Design review of a nanobody against Succinivibrio Csm3

The starting design was a nanobody (VHH) modelled against the CRISPR/Cas system CSM-associated protein Csm3, of RAMP superfamily group 7, from Succinivibrio. Every structure and binding outcome described here was computed rather than measured.

Target sequence, possibly one domain of the protein: MRSKLTVTFLSDWQISSGIGDGYLADSMLVRNDKGLPYIPGRALKGALREGAWILSKSGRKDLKDALDLFFGTGKDNRKDNPKENHSGITYIRSAQLPEALTSLLPKDRGACEGVISDLTCNRIQTALEDDQVKDGSLRSAECGIPGLVFESELEIDSTGLKVSDEWIKQYFTAVCATVKSMGANRSRGLGNCEILINGEKPQKITLPKEVEALV

Starting nanobody: QVQLVESGGGLVQAGGSLRLSCTASGRTLDDYLVAWFRQAPGKERDRVSAILFETGSTWYHDSVKGRFTISRDNAKNTVYLQMNSLKPEDTAVYYCAARPLITSSNLNPPEYWGQGTQVTVSS

Structure prediction before any mutation:
């Protein structure tokens, strides 16, 4: 099963390497091999896993089993036998700026840097200690602007599953709708986003029909 | 080519409420991120709240979360900001802004701004 994912940011957002450039920011957004901001697949999968974890708290055994099946082992379900830990059957590509947008970028050396600077901003950030600004804690970070849309693909090896592709789509629609933010400094209002599967926004979060077994 | 007109500002006592409106003309806001900004005297313009007009997904700055509610009416091409439990710190000129989502053929779409509406909260 293959599906499209879109991530749209409603606020400034920060998915960073932790390495600054020494001049403009103490930390920089992660960039792909074309020098463009992107969302690593592991970060996107982690955000979706958080959504799936929230659904697993519903009391339905099938949603708890779905967390493990699709997203694998995390801190919440780590097994004593390390050979029983696994990464799940959900494969998520890194989310990139739309192909139509990136196909318009010149291949020339300086033009892409101008476009990239229009998609980012620098924010001054402070560390807090006991609700007070810590001395010498002013730091700058490169952030992405709101209104950016990133595109990814989700792939599931559904071979041998007892649930239909429609059940899986409904499950992932609910997972995506549960995610409200990703990245750094979410408690400070960064990273607020909308994640859609196949561009579809449900009017409300609707769980798939309860089943006795996924496999 | 989007024109934005704000309304609903005024003078209110602390603890009071106001509802701001932002009506767009020229085209629908369906593919827009719409935001409310505010600027207090001597301060920079800050984003207060935002909404994806087509889907209704919202964002709030922590300073207003739980007190302010952003909403839209698709039929009226209008975005609202319901402001409750107002504080003197909320005193500012409030601006509506709309930006097309950055998706395909426009690498640097124009951001459209209203003229602003004054909100004054007396203590």
């Amino acid at each position: 099963m293959r599906s499209k994912l879109t991530v749209t940011f409603l606020s400034d957002w920060q998915i960073s390497s932790g390495i600054g450039d020494g001049y403009l920011a103490d930390s920089m957004l992660v960039r792909n091999d074309k020098g463009l901001p992107y969302i690593p697949g592991r970060a996107l999968k982690g955000a979706l896993r958080e959504g799936a974890w929230i659904l697993s708290k519903s009391g339905r055994k099938d949603l708890k089993d779905a967390l493990d099946l699709f997203f694998g082992t995390g801190k919440d379900n780590r097994k004593d036998n390390p050979k029983e830990n696994h990464s799940g059957i959900t494969y998520i590509r890194s989310a990139q700026l739309p192909e139509a947008l990136t196909s318009l970028l010149p291949k020339d050396r300086g033009a892409c840097e101008g476009v990239i600077s229009d998609l980012t901003c620098n924010r001054i950030q402070t560390a807090l200690e006991d609700d007070q600004v810590k001395d010498g804690s002013l730091r700058s970070a490169e952030c992405g602007i709101p209104g950016l849309v990133f595109e990814s693909e989700l792939e599931i090896d559904s071979t041998g599953l007892k649930v239909s592709d429609e059940w899986i789509k409904q499950y992932f629609t609910a997972v995506c709708a549960t995610v409200k933010s990703m990245g750094a400094n979410r408690s400070r209002g960064l990273g607020n986003c909308e994640i859609l599967i196949n561009g579809e926004k449900p009017q409300k979060i609707t769980l798939p029909k309860e089943v006795e077994a996924l496999v | 080519q989007v024109q934005l007109v704000e309304s609903g500002g005024g003078l209110v006592q602390a603890g009071g409420s106001l509802r701001l409106s932002c009506t767009a003309s020229g085209r629908t806001l369906d593919d827009y991120l719409v935001a409310w900004f505010r600027q207090a005297p001597g301060k920079e313009r800050d984003r207060v709240s935002a909404i994806l007009f087509e889907t209704g997904s919202t964002w709030y700055h922590d300073s207003v979360k739980g007190r302010f509610t952003i909403s839209r009416d698709n039929a009226k091409n209008t975005v609202y900001l319901q402001m409750n439990s107002l504080k003197p710190e909320d005193t500012a000129v409030y601006y509506c802004a709309a930006r097309p989502l950055i998706t395909s053929s426009n690498l640097n779409p124009p951001e459209y701004w209203g003229q602003g509406t004054q909100v004054t909260v007396s203590s």

Numbering runs sequentially along each chain and follows no antibody scheme.

The nanobody sat across the target's strands and neighboring loops. In CDR2, L52 lay against target T8, L10 and E194, while T55 and S57 hydrogen-bonded to target E194, and S57 also to K201. Binder W59 covered target L10, S11 and N192 and bonded to the G189 backbone. L33 of CDR1 met target L10 and P146, and framework R47 formed a salt bridge with target D12. In CDR3, residues 101 to 103 ran along the target's G147–V149 strand, with a backbone hydrogen bond from I102 to G147, and L107 rested on target L101, L105 and V115. This design served as the first lead.

Trial 1. E111Y, in CDR3, gave a better predicted binder. The glutamate had made no lasting contact, whereas the tyrosine grazed target P146, and binder I102 gained packing against target G147. An aromatic ring may suit a proline neighbor better than a charge does, though so light a touch explains little. This variant became the current lead.

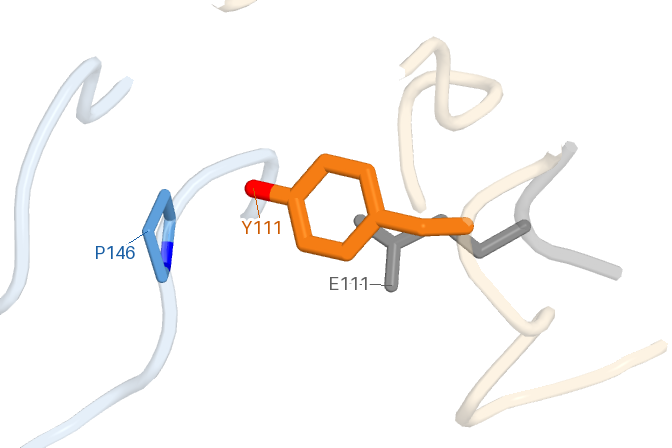
E111Y near target P146, with the old side chain in gray, the new one in orange and target residues in blue. Only one of the repeated predictions is pictured each time, with dashes for its possible hydrogen bonds; the text counts only contacts that most of the models share.

Trial 2. The calculation disfavored I102V in CDR3. Isoleucine had contacted target I145, G147 and L148. Valine, one carbon shorter, kept L148 and the backbone bond to G147 and met target L101, but gave up packing against I145 and G147. In this setting it probably filled the space less well, and it was not kept.

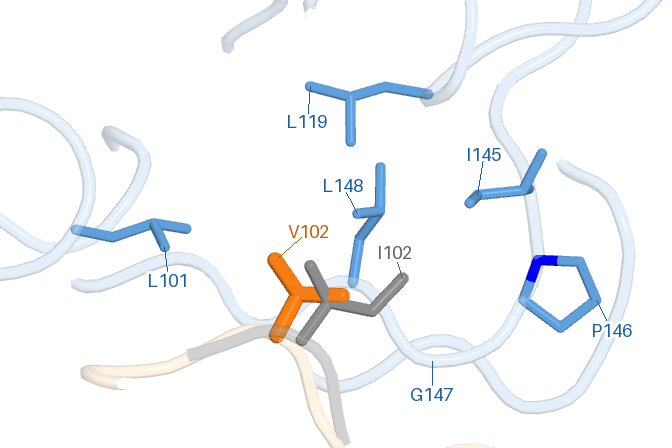
I102V among target L101, I145, G147 and L148.

Trial 3. S57Q in CDR2, with I102Y and T103R in CDR3, made a far poorer predicted binder. The model could not place it reliably. The original residues had bonded to target E194 and K201 and lined the G147–V149 strand. All three replacements were larger, so crowding is plausible, but none can be singled out.

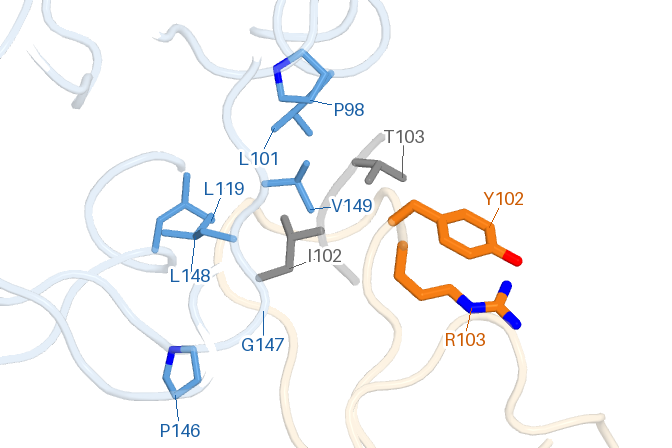
I102Y and T103R laid onto the earlier design's pose, near target G147, L148 and V149.

Trial 4. The CDR3 pair T103I and S104G was strongly disfavored by the calculation. Binder T103 had rested against target V149, and S104 against target A100, but the variant had no dependable binding geometry. Extra bulk at 103 or a looser backbone at 104 might have disturbed the loop.

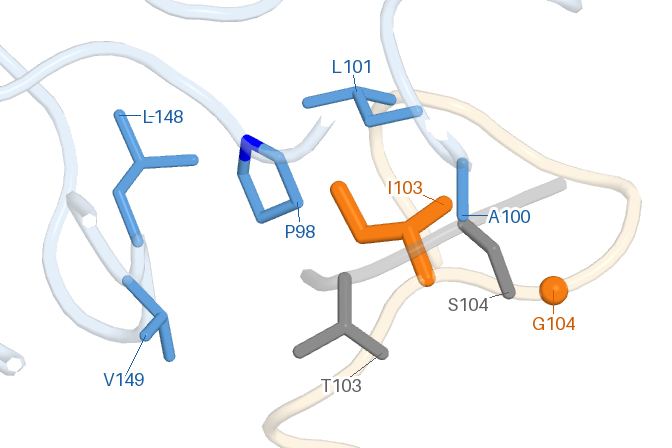
T103I and S104G near target A100 and V149.

Trial 5. Combining T55A in CDR2 with S104R and L107G in CDR3 produced a much poorer predicted binder. Its position on the target was uncertain. The substitutions removed the hydroxyl that had bonded to target E194, put a long charged side chain where serine had met target A100, and deleted the leucine lying on target L101, L105 and V115. Any of these could have been costly.

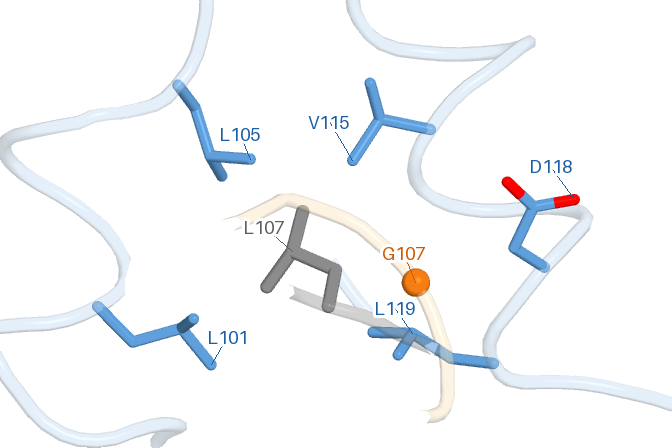
L107G laid onto the earlier design's pose, near target L101, L105 and V115.

Trial 6. The calculation strongly disfavored L33I in CDR1 together with L101E in CDR3. No trustworthy complex emerged. Binder L33 had contacted target L10 and P146, and binder L101 had covered target G147. A carboxylate would seem ill suited to that nonpolar spot, although isoleucine's different branching may also have mattered.

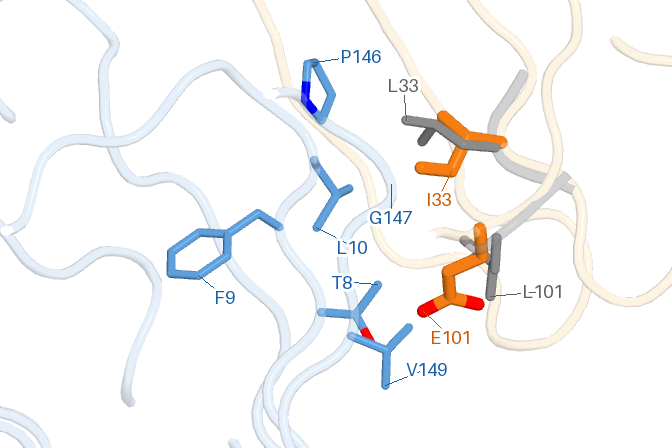
L101E and L33I laid onto the earlier design's pose, near target L10, P146 and G147.

Trial 7. S104A alone, in CDR3, yielded a far poorer predicted binder. Serine had sat against target A100, and with alanine the model no longer settled on a pose. That one contact does not explain so large an effect from removing a hydroxyl. The current lead still carried only E111Y.

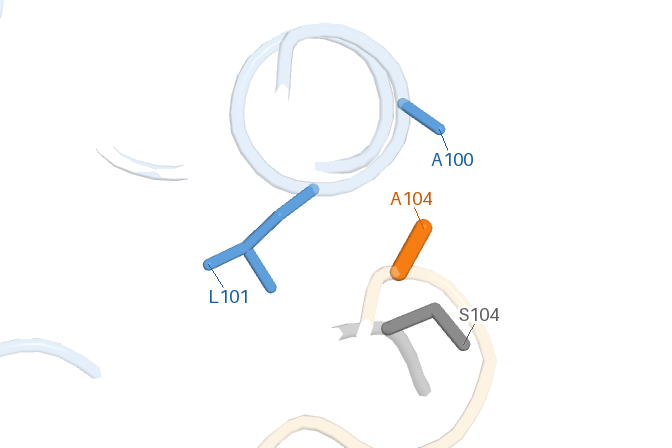
S104A beside target A100 and L101.

Trial 8. I102V and L107V, both in CDR3, were disfavored by the calculation. Binder V102 retained the backbone bond to target G147 and packing against G147 and L148, but lost I145. Binder V107 still met target L101 and V115 but no longer reached L105. The shorter side chains apparently gave up hydrophobic contact with nothing to replace it.

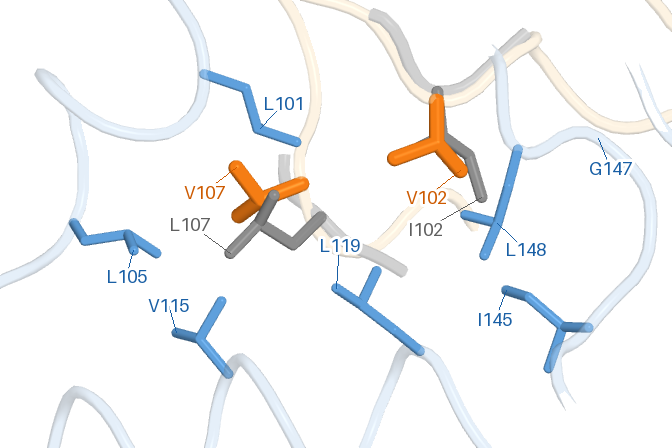
I102V and L107V near target L101, L105, V115, I145 and L148.

Trial 9. With L33T in CDR1 and L52D in CDR2, the nanobody was a much poorer predicted binder. It could not be docked with confidence. Both leucines had contacted target L10, with L33 also on P146 and L52 on T8 and E194. Polar replacements likely weakened this patch, and the aspartate may have been repelled by E194.

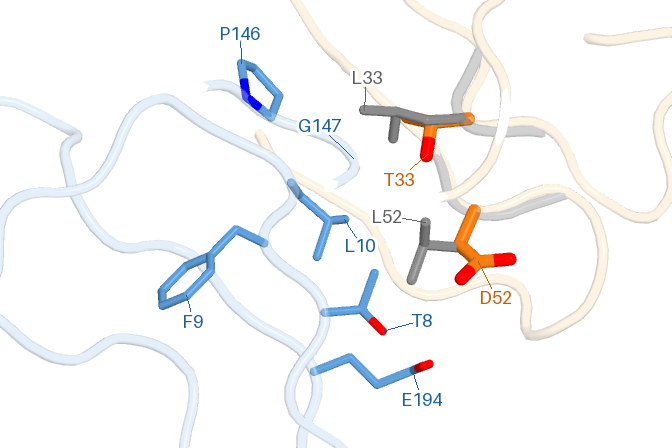
L33T and L52D laid onto the earlier design's pose, near target T8, L10, P146 and E194.

Trial 10. L33N and L52F, at the same CDR1 and CDR2 positions, were heavily disfavored by the calculation. The placement was again unreliable. Asparagine brought a polar amide to target L10 and P146, while phenylalanine kept position 52 hydrophobic but enlarged it. The patch may need leucine's shape as well as its nonpolar character, though the two effects were not separated.

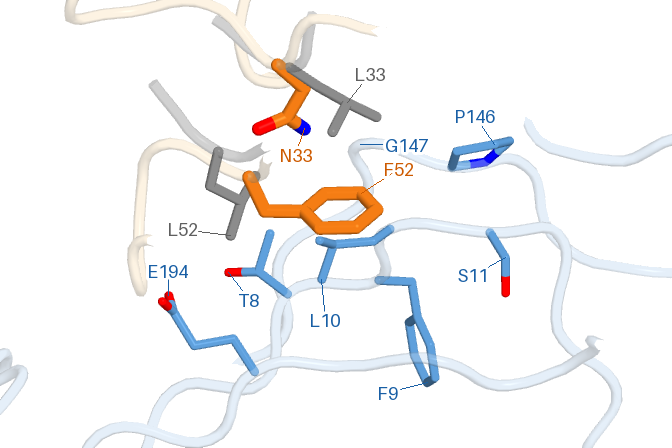
L52F and L33N laid onto the earlier design's pose, near target T8, L10, P146 and E194.

Trial 11. I102V, L107V and P109L, all in CDR3, gave a better predicted binder. Proline had made no consistent contact, but leucine reached target L104, on a helix, and D118 and L119, in a loop. Binder V102 lay against target L101 and L148 and added a backbone bond with V149 to the one with G147. Binder V107 contacted target P98 and L101, leaving L105 and V115, and binder N108 lost its contact with target D118. Only P109L distinguished this variant from trial 8, so it earned the credit in this background, probably by supplying a hydrophobic anchor and freeing the backbone from proline's constraint. All three substitutions entered the current lead.

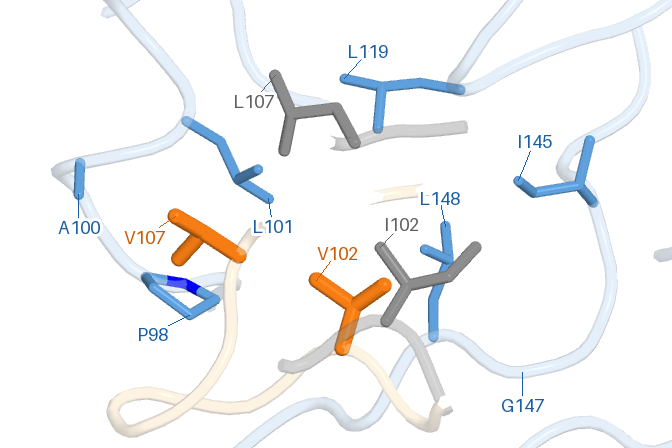
I102V and L107V near target P98, L101, G147 and L148.

Trial 12. The calculation strongly disfavored T103Y in CDR3. Tyrosine contacted target V149 as threonine had, but binder V102 lost its packing against target L101. The large ring may have displaced the loop, although the contacts changed little for so large a setback.

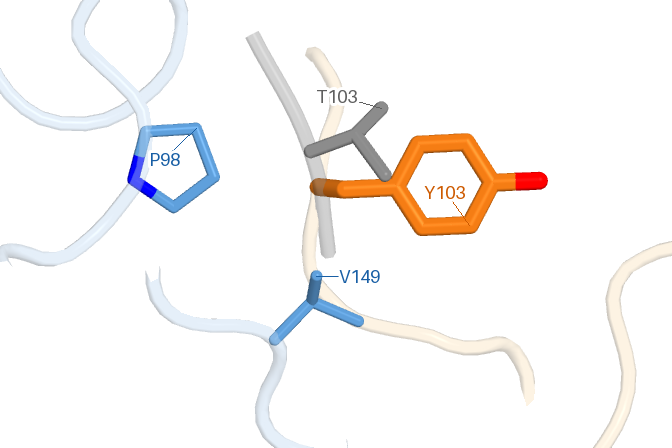
T103Y beside target P98 and V149.

Trial 13. T103S with S104A, in CDR3, was favored by the calculation. Where threonine had pressed against target V149, serine only brushed V149 and P98. Position 104 went from light contact with target P98 and E151 to P98 alone. The gains lay elsewhere: binder R99 hydrogen-bonded to the backbone of target I116, and framework W113 met target V115. Smaller side chains may have let the nanobody seat more closely. S104A had fared very differently in trial 7, so its effect seemed to depend on its neighbors, and neither substitution can take sole credit. Both joined the current lead.

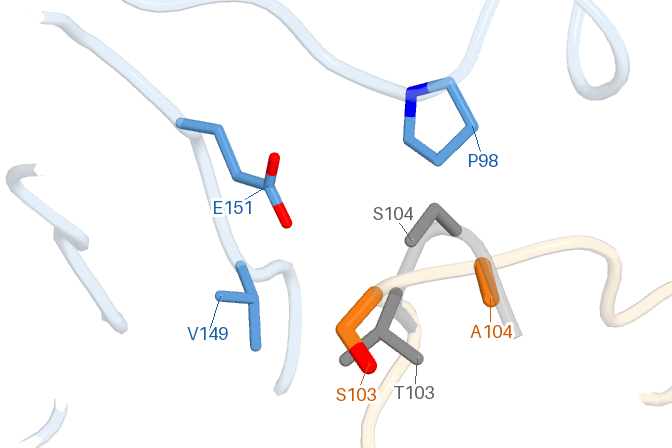
T103S and S104A near target P98, V149 and E151.

Trial 14. S103V, in CDR3, made a far poorer predicted binder. Valine contacted target V149 more fully than serine had, but the backbone bond between binder V102 and V149 disappeared. So did binder R99's bond to target I116 and binder L109's packing against target L104. A branched side chain here probably propped the loop away from the target, trading wider contacts for a local one.

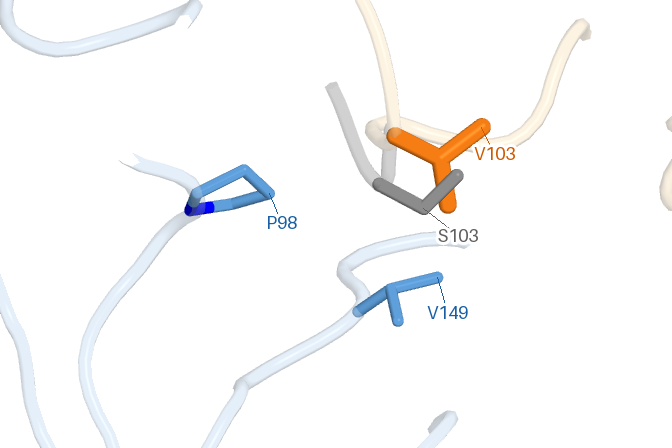
S103V beside target P98 and V149.

Trial 15. The CDR3 substitutions R99S and S103T were sharply disfavored by the calculation. The model found no convincing arrangement. Binder R99 had bonded to the backbone of target I116 and P146, which serine is probably too short to reach. Threonine also restored branching beside target V149, so the cause remained ambiguous.

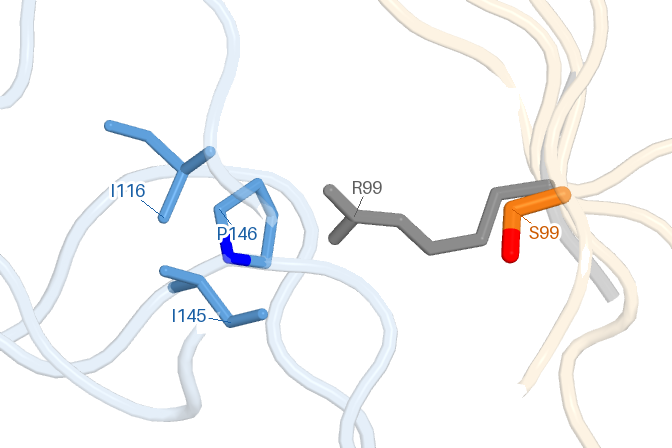
R99S laid onto the earlier design's pose, near target I116, I145 and P146.

Trial 16. A much poorer predicted binder resulted from R99F, V107W and Y111R in CDR3. Its pose was unresolved. Phenylalanine could not supply arginine's hydrogen bonds to target I116 and P146. Tryptophan added bulk where valine had only skimmed target L104, and the new arginine put a charge where tyrosine had grazed target P146. Their separate costs are unknown.

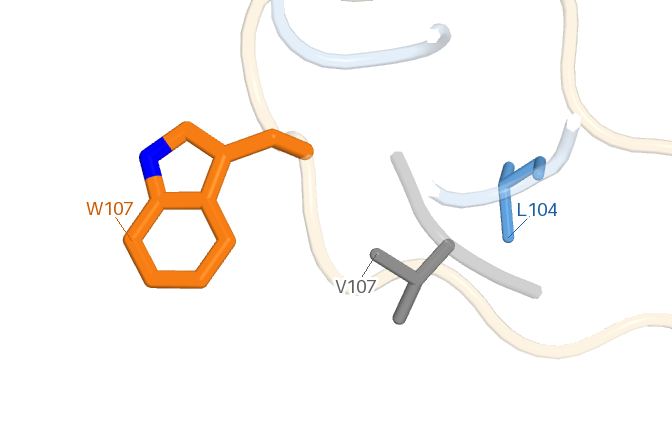
V107W laid onto the earlier design's pose, beside target L104.

Trial 17. The calculation heavily disfavored L52H in CDR2 combined with N106I and V107M in CDR3. No reliable complex was obtained. Binder N106 had lacked a persistent contact and V107 had only skimmed target L104, whereas L52 had been seated against target T8, L10 and E194. A polar ring at 52 is therefore a reasonable suspect, though the CDR3 changes could have reshaped that loop.

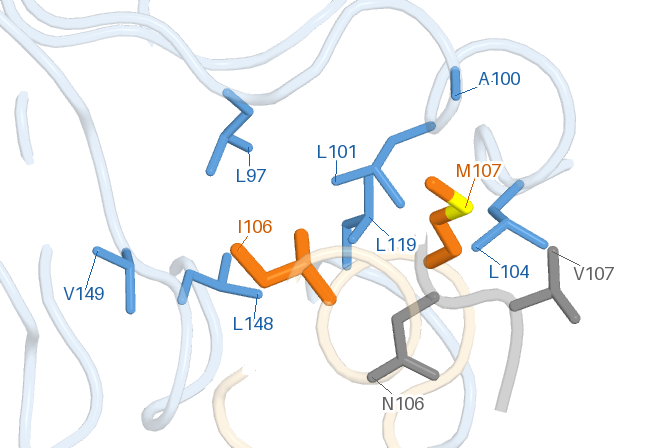
V107M and N106I laid onto the earlier design's pose, near target L101, L104 and L119.

Trial 18. A104S and N106D, in CDR3, produced a far poorer predicted binder. Position 104 shifted its light contact from target P98 to target A100 and L101, and aspartate at 106, like asparagine, found no steady partner. Binder S57 gained packing against target E194, but the R99 bond to target I116 and the W113 contact with target V115 were lost. These were the gains of trial 13, suggesting that the loop's closer seating had been undone.

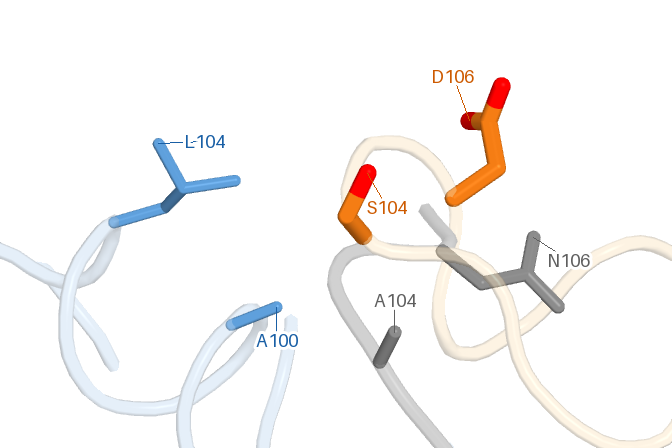
A104S and N106D near target A100 and L104, with the old binder laid onto the new pose.

The best design overall came from trial 13 and carried I102V, T103S, S104A, L107V, P109L and E111Y. It was a far better predicted binder than the start, with a confidently modelled interface.

Final nanobody: QVQLVESGGGLVQAGGSLRLSCTASGRTLDDYLVAWFRQAPGKERDRVSAILFETGSTWYHDSVKGRFTISRDNAKNTVYLQMNSLKPEDTAVYYCAARPLVSASNVNLPYYWGQGTQVTVSS

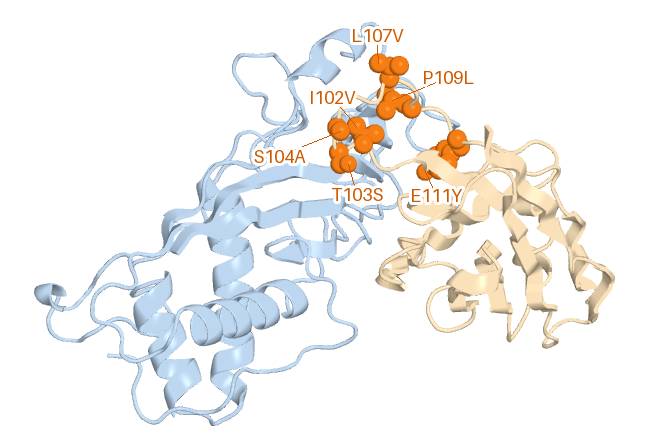
The whole final complex, with the target in pale blue, the binder in pale orange and side chains that differ from the start as orange spheres.

Against this target, the predictions favor a CDR3 that pairs with the G147–V149 strand and has anchors on either side. Binder L101 and V102 provided nonpolar cover there, with V102 making the backbone bonds, although valine was favored only in combination with P109L. Leucine at 109 suited the patch around target L104 and L119. Arginine at 99 had the reach to bond to the backbone of target I116 and P146, and tyrosine was preferred to glutamate at 111. Small side chains at 103 and 104, serine and alanine together, appeared to let the loop sit close.

Outside CDR3, the favored designs kept binder L33 against target P146, L52 and W59 around target L10, and the hydroxyls of T55 and S57 at target E194. Framework R47 paired with target D12, while R45 and W113 lay against target V115. Binder E44 remained close to the like-charged target E113, a possible liability that was never tested.

The calculations argue most directly against tyrosine or valine at 103 and against shortening the side chains at 102 and 107 without a compensating anchor. Variants that replaced binder L33, L52, R99 or L101 were all strongly disfavored too, though always with other substitutions present, so the predictions favor keeping those residues without showing that each is indispensable.